# Reading a Binder Interface on a Cyanovirin-N Domain, One Substitution at a Time

The target is a cyanovirin-N domain-containing protein from Sordariomycetes, a class of fungi. Cyanovirin-N itself, the cyanobacterial protein that gives the domain its name, is known for binding sugars.

Target sequence: MKSLTAVALLAASANVLAASDFSVTCIDEAVDPKTQVLTANCDTGDGKGTLKATSLDLDDCFAYTDNKIVLSRRGNFSQFCDDCHLYYLPDPYWPRLLAWVNCTCIGAADEVAVNIDWGIENNFGTLRC

The binder is a small protein of 63 residues. It meets the target through two strands and one long helix.

Starting binder sequence: GKIRPSASLIKRNGLYILYLQIFEQKDDEIILIDEVSFVSSNKEEVLKSAFEKIKYYRKLYEQ

Folding the sequences together gives this model.
Amino acid sequence: MKSLTAVALLAASANVLAASDFSVTCIDEAVDPKTQVLTANCDTGDGKGTLKATSLDLDDCFAYTDNKIVLSRRGNFSQFCDDCHLYYLPDPYWPRLLAWVNCTCIGAADEVAVNIDWGIENNFGTLRC
Amino acid sequence: GKIRPSASLIKRNGLYILYLQIFEQKDDEIILIDEVSFVSSNKEEVLKSAFEKIKYYRKLYEQ
Repeated sequence: MKSLTAVALLAASANVLAASDFSVTCIDEAVDPKTQVLTANCDTGDGKGTLKATSLDLDDCFAYTDNKIVLSRRGNFSQFCDDCHLYYLPDPYWPRLLAWVNCTCIGAADEVAVNIDWGIENNFGTLRC
Repeated sequence: GKIRPSASLIKRNGLYILYLQIFEQKDDEIILIDEVSFVSSNKEEVLKSAFEKIKYYRKLYEQ
């Protein structure tokens, strides 16, 4: 858990966890640029800090439409995008980072990025969308 | 219900274009309730605009 980057002050903002931002309660996040599978070790919510290894195929979460990667169940965006890399951008209002993915996609002159943190949750140690 | 934002960001000709869709999840249904783009030469500006829109809808729909 990135609990210490989300210091005790964020404990008073439990609403952050309710916002489905998986990276708040997961660590060691990675996206395989060839398979677009997200992996992480995520807090199971047992109160003991137990982490569970979990994976999520981002093709189950996103589609590529009109030169944008958008939230869509079983959207199979990897049919049109590859070379995806996980990176982080700061939240302008909270002392935390949010996960983004940047890919090379057919028909786009520049790389296309999507926020994956808002679309993916840690459900008791299991990533889902 | 629960707000599910979808944010896509591209950079073109020195401009950042953020495409934001706001969905509400009710049970197993996801319904699009707003759709907007933000454009600026400053990346932080489009991110802020998106976050403000998301905070607005979360406050309105999630209590």

The site on the target is mostly strand surface. Its greasy part includes Val70, Leu71, Leu89, Trp100 and Val112, with Trp118 on a nearby helix. Charge sits around this patch: Lys68, Asp110 and Glu121. Pro92 and Tyr93 form a loop at one side. The binder's first strand (residues 2 to 12) pairs with target strand residues such as Ala113 and Asn115, its second strand lies near Lys68 and Val70, and its helix covers Leu89, Trp100, Pro92, Tyr93 and Trp118.

Both the structures and the effects on binding described here are computed, and no experiment has tested them. Each trial alters the parent sequence, meaning the best design so far, and a variant becomes the new parent only if it is predicted to bind better.

## 1. Leu9→His + Lys11→Glu + Leu18→Asn

The binder is altered by Leu9→His + Lys11→Glu + Leu18→Asn. Its predicted grip on the target is thereby loosened, and the parent sequence stays.

In the parent, Leu9 sits mid-strand, packing on target Trp100 while its backbone hydrogen-bonds with the backbone of Ala113. Lys11 has only a slight contact with the acidic Asp110, and Leu18, on the second strand, only grazes Trp100. The model gives no trustworthy placement for the variant, so its new contacts can't be read. A likely reason for the loss is that two greasy side chains near Trp100 become polar while a positive charge near Asp110 turns negative. The three substitutions came together, so their shares can't be separated.

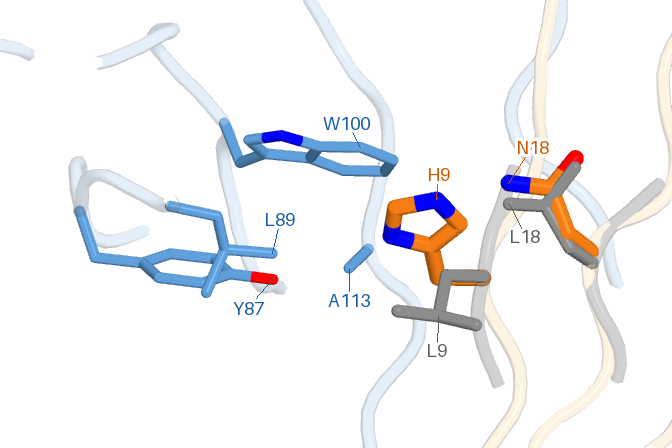
Leu9→His and Leu18→Asn laid onto the earlier design's pose, with the old side chains in gray, the new ones in orange and target residues, including Trp100 and Ala113, in blue. Only one of the repeated predictions is pictured each time, with dashes for its possible hydrogen bonds; the description keeps to bonds found in a majority of the models.

## 2. Leu47→Ile

The Leu47→Ile variant, modelled in complex with the target, is seemingly no different as a binder. The parent sequence stays.

Leu47 lies on the helix and packs on target Leu89 and Trp100. Ile47 keeps Trp100 but loses Leu89, and the neighboring Lys43 also comes away from Leu89. Elsewhere, the backbone of binder Asp28 gains a hydrogen bond to target Arg73. Leucine and isoleucine are equally greasy and equal in size, which probably explains why so little changes overall.

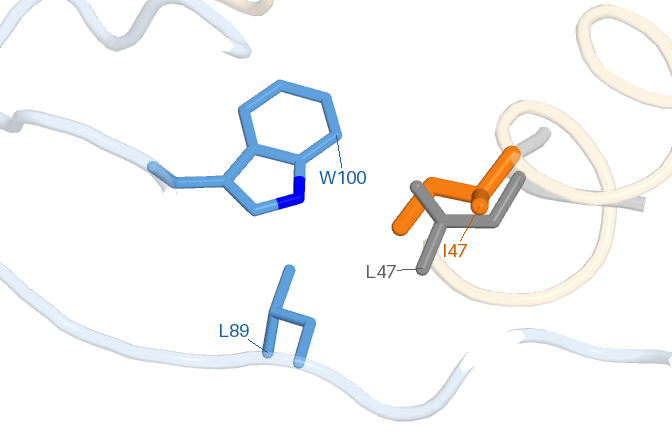
Leu47→Ile on the binder's helix, shown with target residues Leu89 and Trp100.

## 3. Leu9→Met

The Leu9→Met variant is built from the parent sequence. Toward the target, it is predicted to be much the stronger binder, and it becomes the new parent.

This substitution returns to the position facing Trp100. Met9 has the same listed contacts as Leu9: it packs on Trp100, and its backbone still pairs with Ala113. The contacts therefore don't account for so large a predicted gain. One plausible inference is that methionine, longer and more flexible than leucine but still nonpolar, fits itself better to the broad face of a tryptophan.

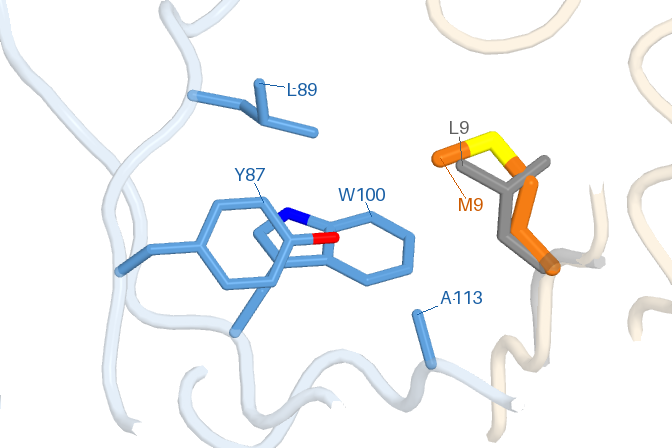
Leu9→Met on the binder's first strand, shown with target residues Tyr87, Leu89, Trp100 and Ala113.

## 4. Tyr19→Gln

Against the parent sequence, the Tyr19→Gln variant loses heavily on predicted affinity. It is not carried forward.

Tyr19 is on the second strand, where it packs on target Lys68 and Val70. Gln19 still reaches Lys68 but no longer touches Val70. This is a single substitution, so the predicted loss belongs to position 19. Glutamine lacks an aromatic ring, and the ring is probably what lets tyrosine cover both the lysine's long chain and the valine beside it.

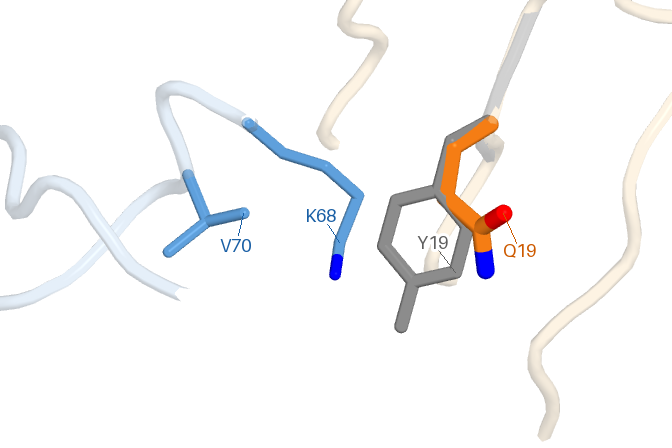
Tyr19→Gln on the binder's second strand, shown with target residues Lys68 and Val70.

## 5. Met9→Arg + Tyr19→Ile

Applied to the parent sequence, Met9→Arg + Tyr19→Ile strongly disfavors binding, according to the prediction. The parent sequence stays.

Met9 packs on Trp100 and pairs with Ala113 through its backbone; Tyr19 covers Lys68 and Val70. With both replaced, the model can't settle on a reliable arrangement, so there are no new contacts to compare. Arginine brings a charge to a spot served by a greasy side chain, and isoleucine, though greasy, has no ring. Either could contribute, but this trial can't divide the blame.

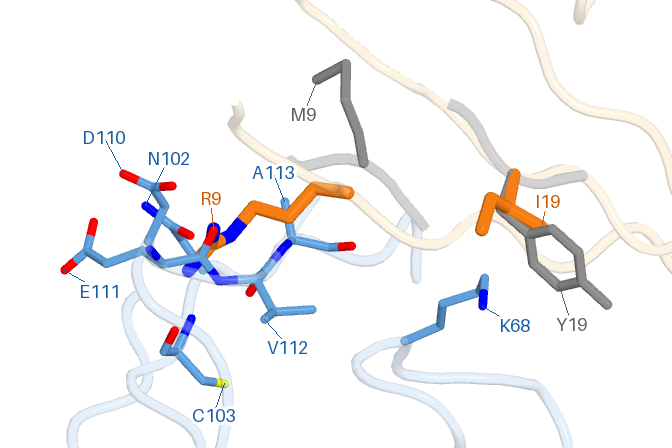
Met9→Arg and Tyr19→Ile laid onto the earlier design's pose, with target residues including Lys68, Asp110, Val112 and Ala113.

## 6. Lys2→Arg + Phe51→Met

With Lys2→Arg + Phe51→Met in place, the parent sequence is outperformed as a predicted binder of the target. The gain is clear, and both substitutions are carried forward.

Lys2, near the start of the first strand, forms a salt bridge with target Glu121. Arg2 keeps the positive charge and the salt bridge. On the helix, Phe51 packs on Pro92 and Tyr93; Met51 holds both and adds Trp118. That extra contact may help, since a flexible nonpolar chain can touch several greasy neighbors at once. Still, the pair was tested together, so neither substitution can claim the gain.

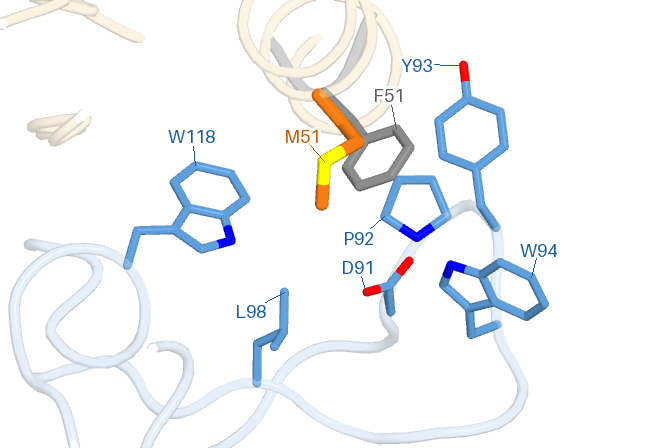
Phe51→Met on the binder's helix, shown with target residues including Pro92, Tyr93 and Trp118.

## 7. Glu52→Ala

The binder is altered by Glu52→Ala. Its predicted grip on the target is thereby kept about as it was, and the parent sequence stays.

Glu52, next to Met51 on the helix, hydrogen-bonds to target Tyr93 and packs against it. Ala52 is too short to replace either contact and has no lasting one of its own. The salt bridge between binder Arg12 and target Asp110 also disappears from the model. On contacts alone a loss would be expected, so they don't explain the tie. Perhaps the polar contact at the edge with Tyr93 adds little.

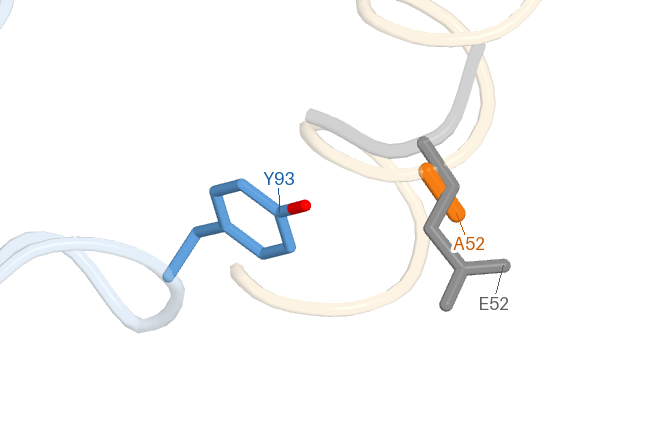
Glu52→Ala on the binder's helix, shown with target residue Tyr93.

## 8. Leu18→Phe + Tyr19→Pro

The Leu18→Phe + Tyr19→Pro variant, modelled in complex with the target, is seemingly a far weaker binder. The parent sequence stays.

Leu18 makes only a light contact with Trp100, while its neighbor Tyr19 packs on Lys68 and Val70. The variant yields no dependable pose, so what Phe18 and Pro19 would touch is unknown. Proline removes the ring at position 19 and also tends to disrupt strands, which makes it a likely contributor. The effect of Phe18 remains hidden behind it.

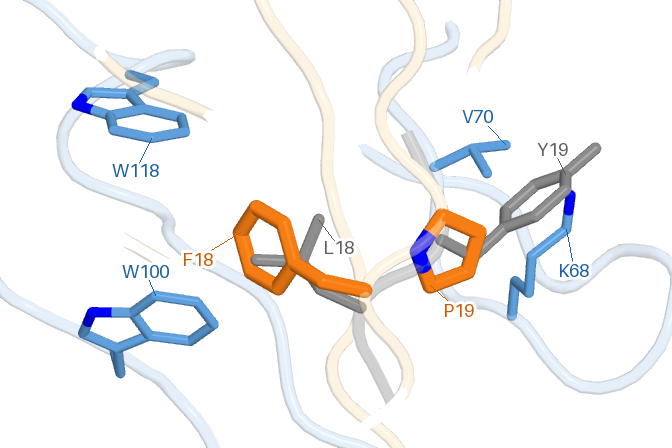
Leu18→Phe and Tyr19→Pro on the binder's second strand, shown with target residues Lys68, Val70, Trp100 and Trp118.

## 9. Gln21→Phe

The Gln21→Phe variant is built from the parent sequence. Toward the target, it is predicted to be the stronger binder, and it becomes the new parent.

Gln21 is two residues along the second strand from Tyr19 and has only a faint contact with Val70. Phe21 packs firmly on both Lys68 and Val70, and nearby Phe23 now packs on Val70 too. Tyr19 gives up Val70 but keeps Lys68. The likely benefit is that a large aromatic side chain covers greasy surface that glutamine left mostly bare.

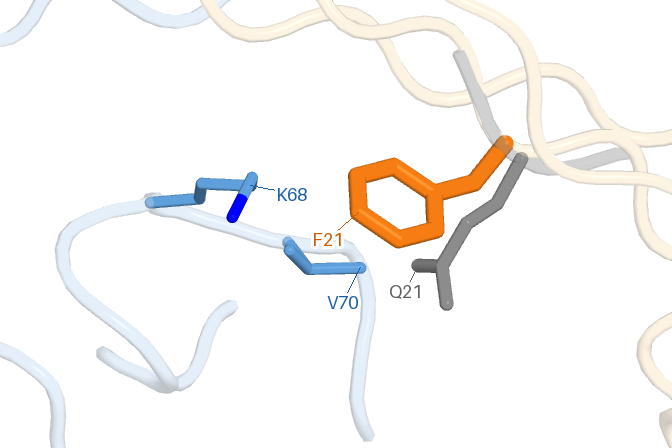
Gln21→Phe on the binder's second strand, shown with target residues Lys68 and Val70.

## 10. Leu47→Ile

Against the parent sequence, the Leu47→Ile variant roughly ties on predicted affinity. It is not carried forward.

This is the substitution from the second trial, now in a changed background. Leu47 packs on Leu89 and Trp100; here Ile47 keeps both and adds Pro92 and Trp118. Ala50 also gains packing on Trp118, while Lys55 loses Tyr93. The added contacts don't translate into a predicted gain, a reminder that a longer contact list need not mean tighter binding.

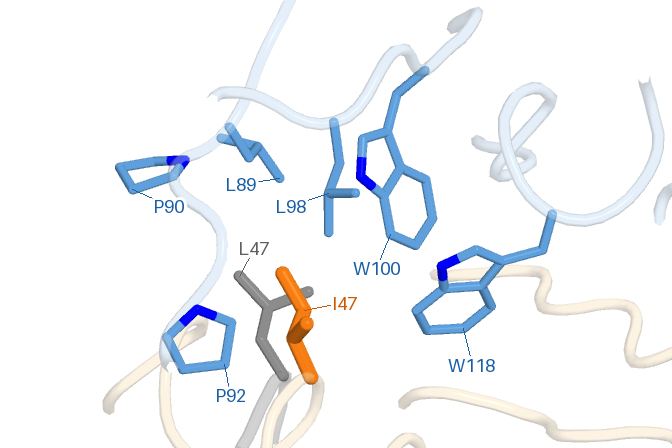
Leu47→Ile on the binder's helix, shown with target residues including Leu89, Pro92, Trp100 and Trp118.

## 11. Ile54→Phe

Applied to the parent sequence, Ile54→Phe disfavors binding in the model. The parent sequence stays.

Ile54, further along the helix, packs on target Trp118. Phe54 has only passing contact with Trp118 and with Ala18. The larger ring probably doesn't fit the space that isoleucine fills, so added greasy bulk brings less packing here, not more.

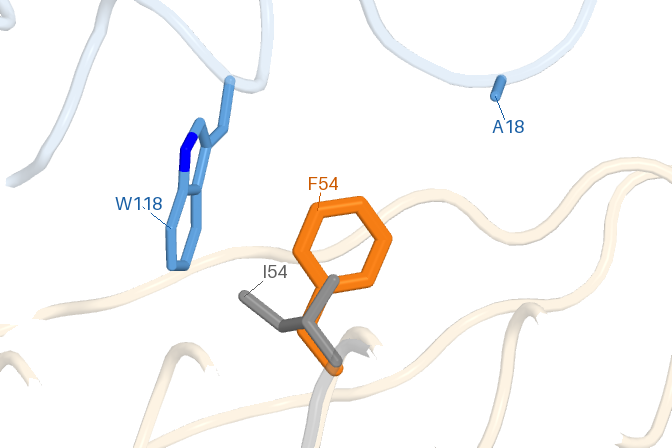
Ile54→Phe on the binder's helix, shown with target residues Ala18 and Trp118.

## 12. Tyr19→Lys + Arg58→Tyr

With Tyr19→Lys + Arg58→Tyr in place, the parent sequence remains by far the better predicted binder of the target.

In this parent, Tyr19 packs on Lys68, and Arg58, late in the helix, lightly touches Ser20 of the target. The variant's modelled position is too uncertain to show what replaces these contacts. Lys19 would put a positive charge beside the positive Lys68 and also lacks a ring, so it is a reasonable suspect, though Tyr58 was not tested apart from it.

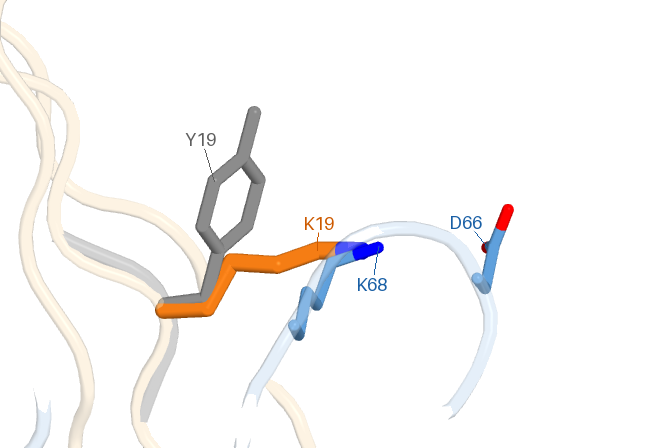
Tyr19→Lys laid onto the earlier design's pose, with target residues Asp66 and Lys68.

## 13. Ile10→Phe + Ala50→Met + Ile54→Tyr

The binder is altered by Ile10→Phe + Ala50→Met + Ile54→Tyr. Its predicted grip on the target is thereby greatly loosened, and the parent sequence stays.

All three new side chains make contact. Phe10 keeps Val112 and adds Asn67; Met50 turns Ala50's light touch on Trp118 into packing on Trp100 and Trp118; Tyr54 stays on Trp118. Ser8 also gains packing on Ile69, and Lys11 on Asp110. The costs lie elsewhere: Met9 loses Trp100, Arg12 loses its salt bridge with Asp110, and Lys43 loses Leu89. Three larger side chains may be pushing good neighbors aside, but the trial can't say which matters most.

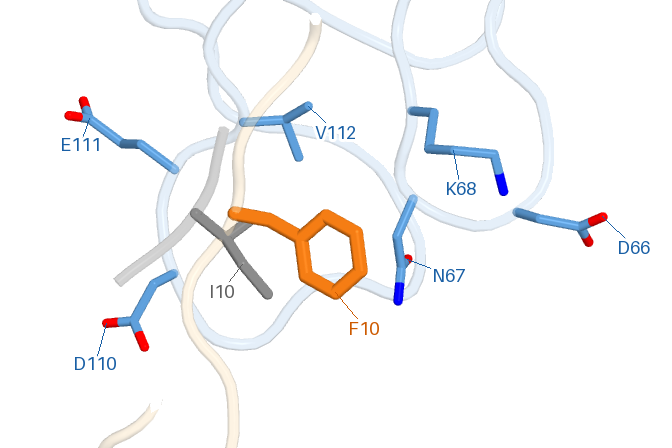
Ile10→Phe on the binder's first strand, shown with target residues including Asn67 and Val112.

## 14. Ala7→Pro

The Ala7→Pro variant, modelled in complex with the target, is seemingly a much weaker binder. The parent sequence stays.

Ala7 is in the middle of the first strand. Its backbone hydrogen-bonds with the backbone of target Asn115, and its small side chain packs on Trp118. With Pro7, the model finds no convincing pose. Proline can't take full part in the backbone hydrogen bonding that joins strands, which probably undermines the pairing here.

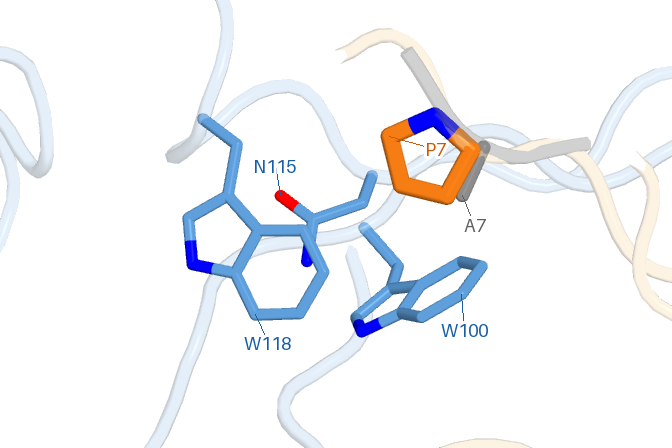
Ala7→Pro on the binder's first strand, shown with target residues Trp100, Asn115 and Trp118.

## 15. Ser6→Ala

The Ser6→Ala variant is built from the parent sequence. Toward the target, it is predicted to be far the weaker binder, so it is set aside.

The Ser6 side chain hydrogen-bonds to the backbone of target Leu71 and packs on that residue. Alanine is nearly the same size but has no hydroxyl group, so it can't make that bond. The variant's pose is also unreliable, leaving its other contacts unknown. The lost hydrogen bond is the simplest explanation, though the size of the predicted drop is striking for so small a change.

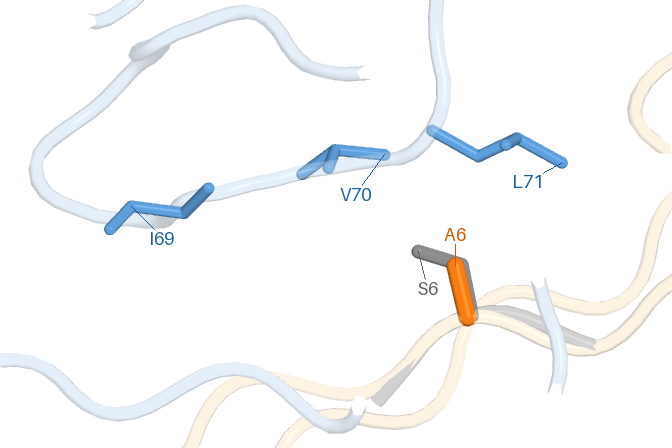
Ser6→Ala laid onto the earlier design's pose, with target residues Ile69, Val70 and Leu71.

## 16. Asp28→Gly + Lys43→Val + Leu47→Ile

Against the parent sequence, the Asp28→Gly + Lys43→Val + Leu47→Ile variant wins on predicted affinity. All three substitutions are carried forward.

Residue 28 is in a loop and has no steady contact with the target before or after. On the helix, Val43 packs on Leu89 as Lys43 did, but without a charge. Ile47 reaches Leu89, Pro92, Trp100 and Trp118, Glu44 gains Pro90, and Ala50 gains Trp118, while Lys55 loses Tyr93. Leu47→Ile alone, in this same parent, was roughly neutral, so the gain likely needs Asp28→Gly, Lys43→Val or the combination. A greasy valine against Leu89 is a sensible candidate, not a proven one.

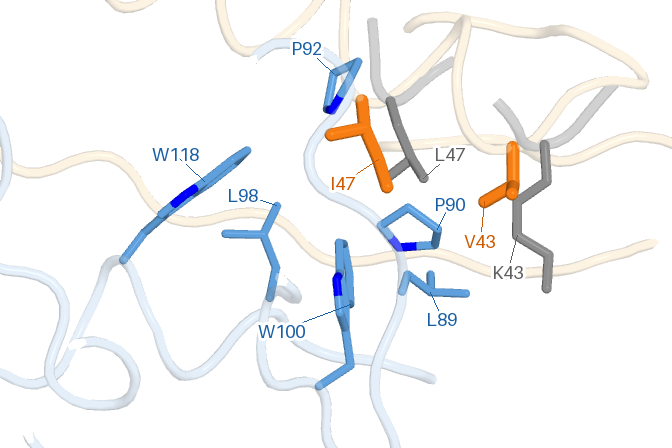
Lys43→Val and Leu47→Ile on the binder's helix, shown with target residues including Leu89, Pro90, Trp100 and Trp118.

## The final design

The variant from the last trial is the best design overall, and it is predicted to bind far better than the starting one. It carries Lys2→Arg, Leu9→Met, Gln21→Phe, Asp28→Gly, Lys43→Val, Leu47→Ile and Phe51→Met.

Final binder sequence: GRIRPSASMIKRNGLYILYLFIFEQKDGEIILIDEVSFVSSNVEEVIKSAMEKIKYYRKLYEQ

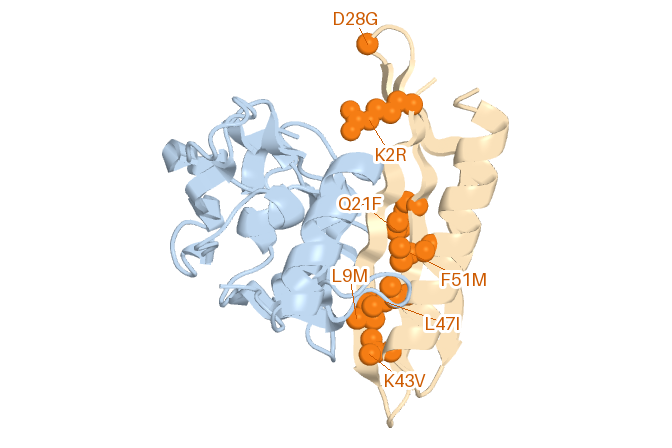
The whole final complex, with the target in pale blue, the binder in pale orange and the side chains that differ from the start as orange spheres.

## What this target wants from a binder

The predictions favor a first strand that pairs cleanly with the target. Position 6 wants serine, whose side chain bonds to the backbone of Leu71; position 7 wants a small residue that leaves strand pairing intact, not proline. Position 9, facing Trp100, wants a flexible nonpolar chain: methionine was predicted to be much better than leucine, while the variants with histidine or arginine there fared worse, though always alongside other substitutions. A positive charge at position 2 suits Glu121, but arginine's advantage over lysine was never isolated.

On the second strand, position 19 wants its tyrosine. Glutamine alone was predicted to be far worse, and isoleucine, proline and lysine each appeared in much weaker combinations. Position 21 favors phenylalanine, which covers Lys68 and Val70.

The helix wants greasy side chains that fit. Position 47 accepts leucine or isoleucine, and position 54 favors isoleucine over the bulkier phenylalanine. Methionine at 51 and valine at 43 belong to improved combinations, so their own value is likely but unproven. Glu52 appears dispensable.

The main things to avoid are polar or charged side chains against Trp100, proline in the pairing strands, and extra bulk where the helix already fits against Trp118.